# Reshaping a minibinder for the PP2A scaffold subunit

The target was a sequence from regulatory subunit A of the phosphatase PP2A, from leotiomyceta fungi, and the binder was a 90-residue helical miniprotein. All structures and outcomes here were computed from models of the interface, not measured.

Target: MAFDWANDSIIPKVVAMGQHPNYLYRMTTCFAISTLAPVITLKMIEGSILPILDRLSKDDIPNIRFNVAKSYAVLIDILQRLPEDGTISELEKSDQAKSPSPRNQSIIQHQILPHLEQLKQDEDVDVRYFATTAAGNYGEAMQTSP

Starting binder: EIQKDFKKLIELYLKIARNADDPEVSNEDKKELLKEFKEAFDEFMDKHAEYLRAQPNFTDEQIKKLIKIYGELFKDIFGDEIEEFEKKIK

Predicted structure:
Amino acid sequence: MAFDWANDSIIPKVVAMGQHPNYLYRMTTCFAISTLAPVITLKMIEGSILPILDRLSKDDIPNIRFNVAKSYAVLIDILQRLPEDGTISELEKSDQAKSPSPRNQSIIQHQILPHLEQLKQDEDVDVRYFATTAAGNYGEAMQTSP
Amino acid sequence: EIQKDFKKLIELYLKIARNADDPEVSNEDKKELLKEFKEAFDEFMDKHAEYLRAQPNFTDEQIKKLIKIYGELFKDIFGDEIEEFEKKIK
Repeated sequence: MAFDWANDSIIPKVVAMGQHPNYLYRMTTCFAISTLAPVITLKMIEGSILPILDRLSKDDIPNIRFNVAKSYAVLIDILQRLPEDGTISELEKSDQAKSPSPRNQSIIQHQILPHLEQLKQDEDVDVRYFATTAAGNYGEAMQTSP
Repeated sequence: EIQKDFKKLIELYLKIARNADDPEVSNEDKKELLKEFKEAFDEFMDKHAEYLRAQPNFTDEQIKKLIKIYGELFKDIFGDEIEEFEKKIK
């Protein structure tokens, strides 16, 4: 029920706003991703959220691009805790381990971090700052967890 | 913060969906659940407005527009189901 409702009602609306000609609507897509963390599934991340963020990472507006970097940081946090077949809110009700799955680690390392690396080379100083912060926080977490 | 407020709002929304047609749920219980949802929604929107006002690189006018756009999004997400639930309350 929660997965079907979120997939059918929430995610399409959030994605559609990310393609809007007015950048304030596209900005709302970035903010909504942070808000939706408790109900985001891996299917939504791979099928909808990562594709729209990839598009927005190349947006002409710097404010969009640095908020994409912030959204990638949120997704990294989600993926470190997300079960492959559920949501973070469902995980809080189960005894499932907190370690990220190999698939989630692969998404971070092979899809998110490469986009952050591109954003670290952005022409805009704020975009570079938020991209570096997002990548650095993940790097620090890996170092304390060996 | 915002995620915690949204989680509470979603839990109430799902409770409404599960209870809408349950014959064991009284009209009084439905009214109370609707009140709880509306209060949680207003709190969620107030917290999000505070969050938006703190964001860099926007004018006051742009912030007002963002608050409105965000509100329209979540009213659209929840609106049909809540309106249907309201109609089922005598």

The binder's first helix lay against the target's W5 and its T35 to V39 stretch. The second helix and following loop gathered around target F31, with binder F58 also reaching target L24, M27 and N63. The third helix ran from target L24 past T28 and K13 to W5. Each mutant was compared with the incumbent, the best design up to that point.

## 1. K7T+L52Y

Compared with the incumbent, the binder carrying K7T+L52Y showed a predicted loss of affinity. Binder K7 had rested on target P38 and formed a salt bridge with target E92, whereas threonine only grazed the surface. In helix 2, tyrosine kept L52's contact with target F31, but binder N57 nearby lost its backbone hydrogen bond to target N63. Either swap could have been responsible, and neither was kept.

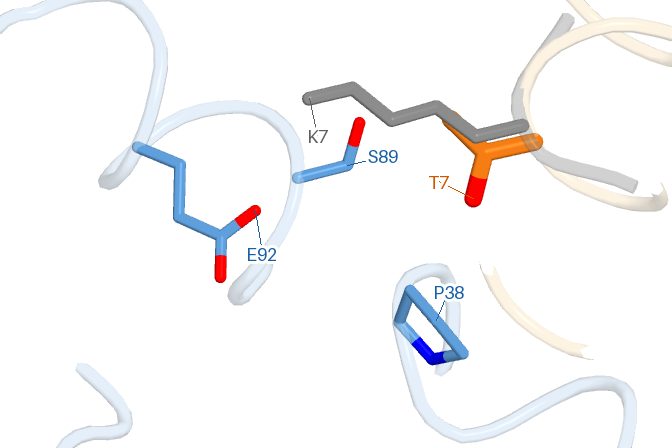
K7T beside target P38, S89 and E92, with the old side chain in gray, the new one in orange and target residues in blue. In every panel, a dashed line is a polar contact in that particular model; a bond that most other predictions lack is treated as absent in the text.

## 2. Y13F+Q62E

The Y13F+Q62E variant was predicted to bind about as well as the incumbent, which stayed. Without its hydroxyl, binder position 13 lost a hydrogen bond to target W5 but still packed against it. Glutamate at 62, in helix 3, preserved glutamine's hydrogen bond to target Y23 and its contact with L24. The hydrogen bond to W5 looked dispensable.

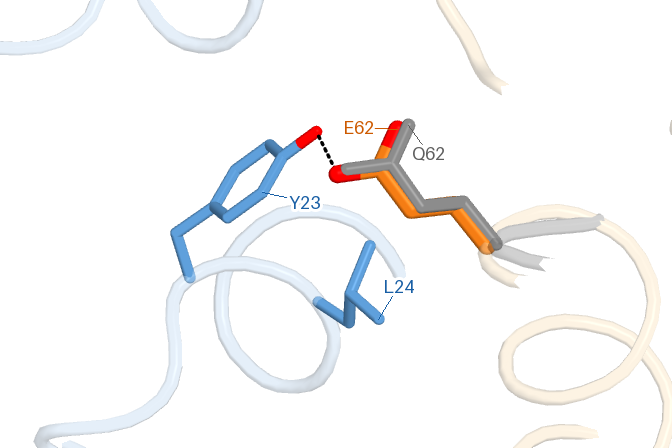
Q62E next to target Y23 and L24.

## 3. K7Q+L14V

Predicted engagement of the K7Q+L14V variant remained steady, leaving the incumbent in place. Glutamine gave up the salt bridge to target E92 but lay against P38 and S89, while the smaller valine still reached target A2. The original bridge seemed optional, although a new one between binder E11 and target K93 may have compensated.

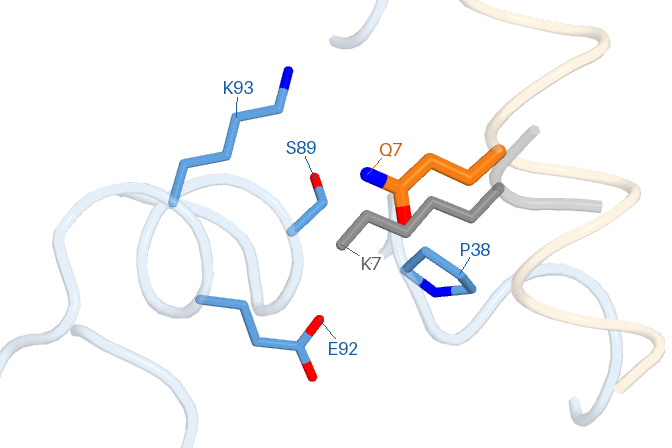
K7Q with target P38, S89, E92 and K93.

## 4. F6D+Y70S

Where F6D+Y70S was made, predicted affinity slipped, and the mutant was dropped. Binder F6 had covered target T35 and L36, but aspartate reached only T35. Binder Y70 had spanned target T28, F31 and T35, hydrogen bonding to the last, and serine merely brushed T28. Replacing both rings with short polar groups probably left this patch poorly covered.

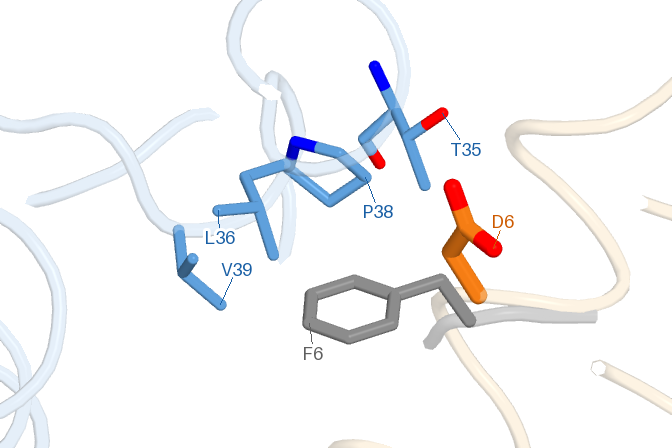
F6D near target T35, L36, P38 and V39.

## 5. K7Y+Q62E

With K7Y+Q62E, the modelled complex seemed just as tightly bound, so the incumbent stood. Tyrosine, like glutamine earlier, traded the salt bridge with target E92 for packing against P38 and S89. Binder E62 again held its hydrogen bond to target Y23. Position 7 apparently needed no charge, at least when its side chain could reach the surface.

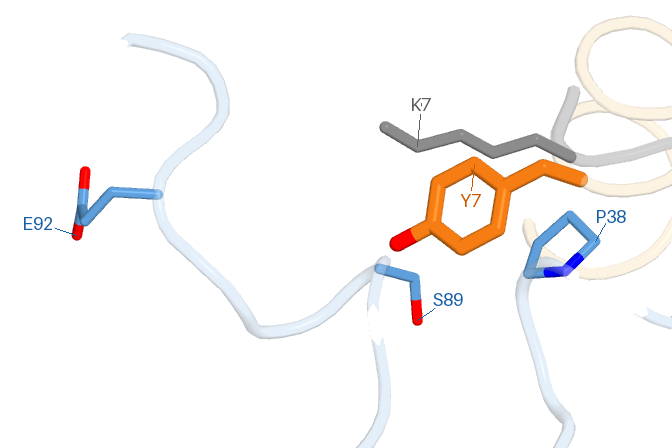
K7Y alongside target P38, S89 and E92.

## 6. F58Y+F78K

The binder carrying F58Y+F78K showed a large loss of predicted affinity and was discarded. Binder F58 had nestled among target L24, M27, F31 and N63, and F78 had leaned on target W5. The mutant could not be placed reliably, so its contacts were unknown. Adding a hydroxyl at one greasy site and a charge at the other may have weakened both ends of the interface.

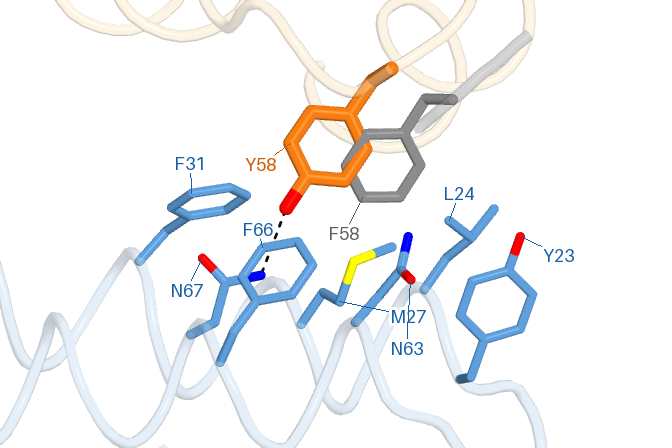
F58Y among target residues including L24, M27, F31 and N63.

## 7. F58H+F78L

The F58H+F78L variant was predicted to bind far worse and was also set aside. Histidine touched target M27 and F66 but lost phenylalanine's contacts with L24, F31 and N63, plausibly because a smaller, more polar ring suited the site less well. Leucine at 78 still met target W5, though without an aromatic face. Their separate costs could not be told apart.

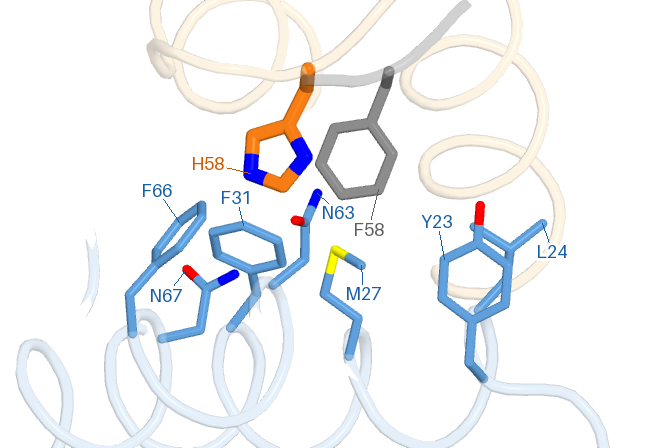
F58H with target L24, M27, F31, N63 and F66.

## 8. F6M+Y70H

The F6M+Y70H variant's predicted engagement held steady, and the incumbent remained. Methionine covered target T35 and L36 as phenylalanine had. Histidine kept tyrosine's packing on target T28 and F31 while losing its hold on T35, hydrogen bond included. Set against mutant 4, this suggested that covering the surface mattered more than that bond.

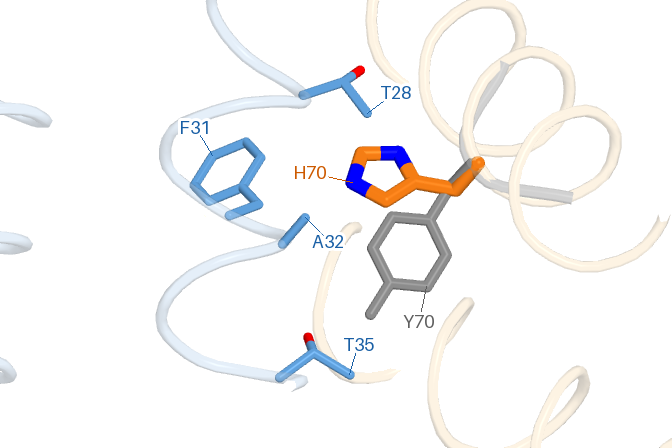
Y70H against target T28, F31, A32 and T35.

## 9. L14M+L66F

With L14M+L66F, predicted affinity fell, and neither swap was carried forward. Methionine at 14 added target W5 to leucine's contact with A2. Phenylalanine at 66, in helix 3, added target F31 to L24 and M27. These extra contacts did not explain the loss, though the rigid ring may have been an awkward fit.

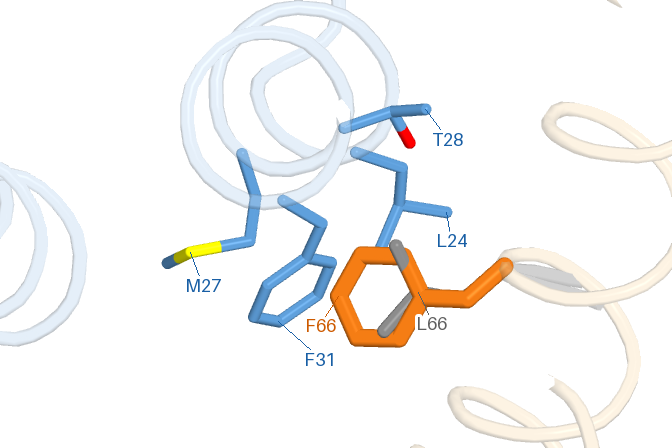
L66F beside target L24, M27, T28 and F31.

## 10. Q3N+L73I

With Q3N+L73I, the modelled complex seemed more loosely bound, and the incumbent stayed. Asparagine, one carbon shorter than glutamine, kept target P38 but lost A37 and the hydrogen bond to the backbone of S34. Isoleucine at 73 kept target M17 but exchanged K13 for T28. Both swaps preserved the chemistry, so reach or shape was the likelier problem.

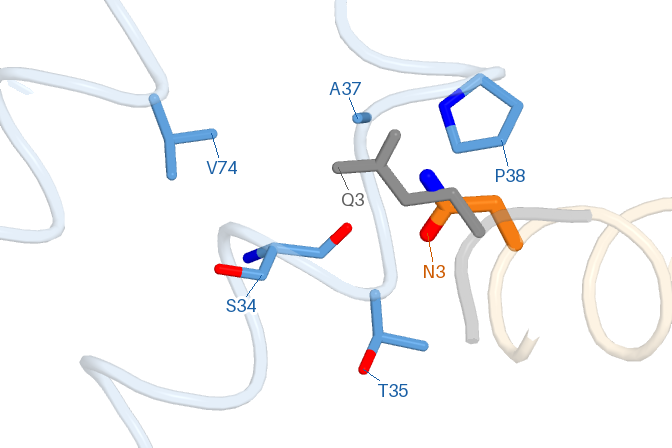
Q3N near target S34, T35, A37 and P38.

## 11. F6K+L73A

Relative to the incumbent, F6K+L73A brought a predicted loss of affinity and was not kept. Lysine hydrogen bonded to target S34 and touched T35 but abandoned L36. Alanine at 73 retained target M17 and lost K13. The whole binder shifted, and its Q3 let go of target S34. New polar contacts apparently did not make up for the missing hydrophobic bulk.

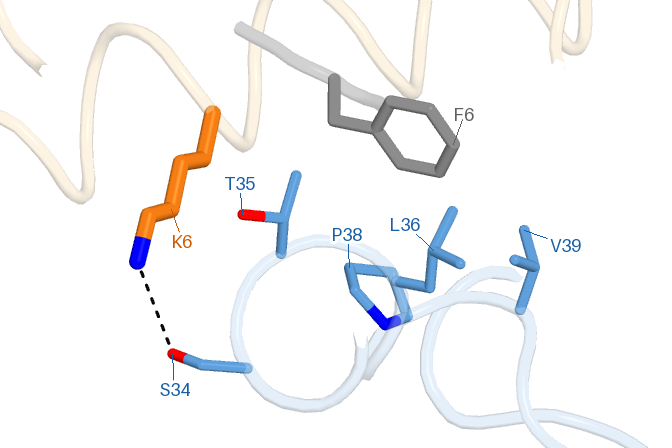
F6K with target S34, T35, L36, P38 and V39.

## 12. L52D+F78Y

The L52D+F78Y variant was predicted to bind far worse, so the incumbent held. Binder L52 had packed against target F31, and F78 against target W5, but the mutant had no trustworthy placement. A carboxylate beside F31 would be costly to bury. Still, every mutant so far that replaced F78 had fared badly, so the tyrosine could not be excused.

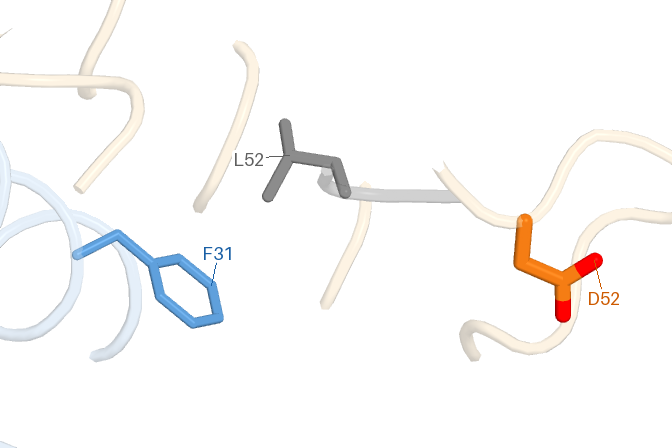
L52D beside target F31, with the variant laid onto the earlier design's pose.

## 13. H48F+I77V

The H48F+I77V variant's predicted engagement intensified, making it the new incumbent. In helix 2, H48 had only skimmed target F31, whereas phenylalanine packed against it, as binder L66 now did too. Valine at 77 kept isoleucine's contacts with target W5 and I10 and added K13. Better nonpolar enclosure of F31 was a plausible cause, although neither swap was tested alone.

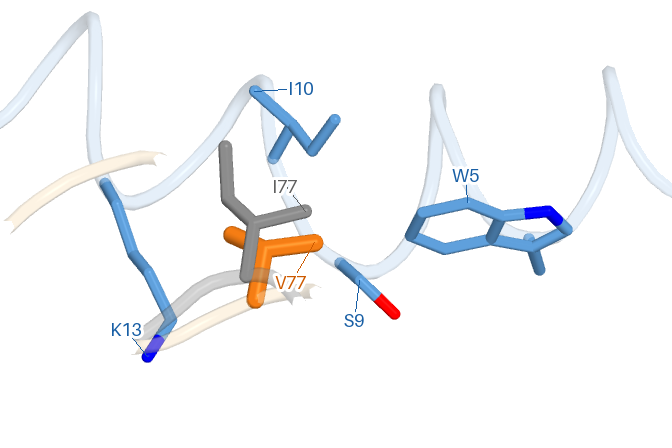
I77V among target W5, S9, I10 and K13.

## 14. F58G+D76S

Where F58G+D76S was made, predicted affinity dropped sharply, and the H48F+I77V incumbent remained. Glycine removed the ring that had rested on target M27 and F31, and serine removed the charge that had paired with target K13. No dependable pose emerged. The result fitted a need for phenylalanine at 58, but the salt bridge may also have mattered.

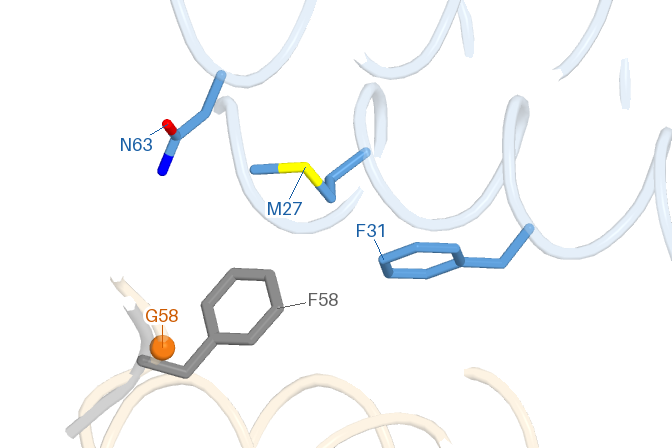
F58G near target M27, F31 and N63, with the variant laid onto the earlier design's pose.

## 15. L66M+F74L

With L66M+F74L, the modelled complex seemed more tightly bound, and both swaps joined the incumbent. Methionine touched the same target residues as leucine, L24, M27 and F31, and its flexibility may have suited a site where phenylalanine had accompanied a loss. Binder position 74 switched from target L36 to I10, while binder I2 and Q3 regained contact with target T35 and A37. Together, the swaps may have let the helices settle better.

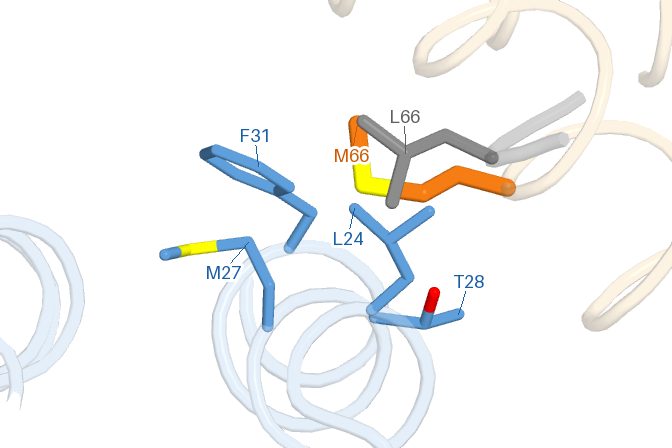
L66M against target L24, M27, T28 and F31.

## 16. L14D+L73F

Compared with the incumbent, the binder carrying L14D+L73F showed a large predicted loss of affinity and was rejected. Binder L14 had by now been packing on target W5, and aspartate replaced that contact with a hydrogen bond. Phenylalanine at 73 kept leucine's neighbours, target K13, V14 and M17, but binder Y51 lost its hold on target S34. Burying a charge beside W5, crowding at 73, or both could account for the drop.

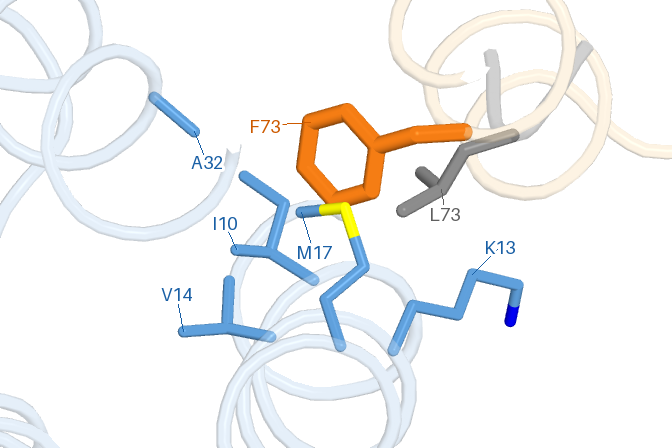
L73F with target I10, K13, V14, M17 and A32.

## The final design

The best design was mutant 15, carrying H48F+L66M+F74L+I77V. It was predicted to bind far better than the start, with a confidently modelled interface.

Final binder: EIQKDFKKLIELYLKIARNADDPEVSNEDKKELLKEFKEAFDEFMDKFAEYLRAQPNFTDEQIKKMIKIYGELLKDVFGDEIEEFEKKIK

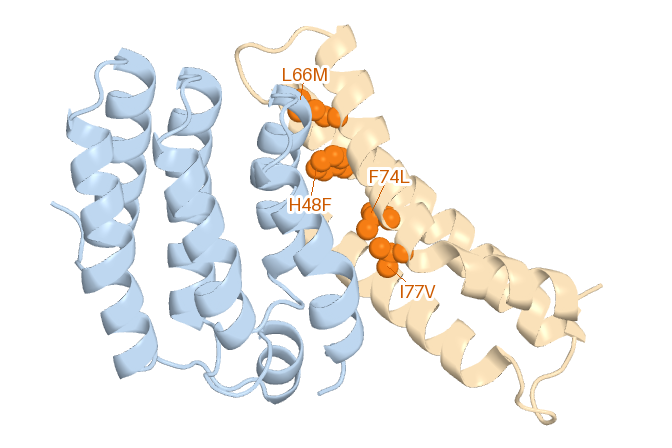
The final complex, with the target in pale blue, the binder in pale orange and side chains that differ from the start as orange spheres.

## What this target wants

The predictions favored hydrophobic cover on two target patches. Around F31, M27 and L24, that meant phenylalanine at binder positions 48 and 58, leucine at 52 and methionine at 66. From W5 to M17, it meant phenylalanine at 78, leucine at 14, 73 and 74, and valine at 77. Between them, target T28 to L36 suited a large nonpolar residue at binder position 6 and a ring at 70.

Among the binder's polar contacts, Q3 to target S34 and D76 to target K13 looked worth keeping, while positions 7, 13 and 62 tolerated some change. The predictions argued against charges at binder positions 6, 14 and 52, and against replacing F58, L73 or F78. Because swaps always came in pairs, these preferences remain inferences.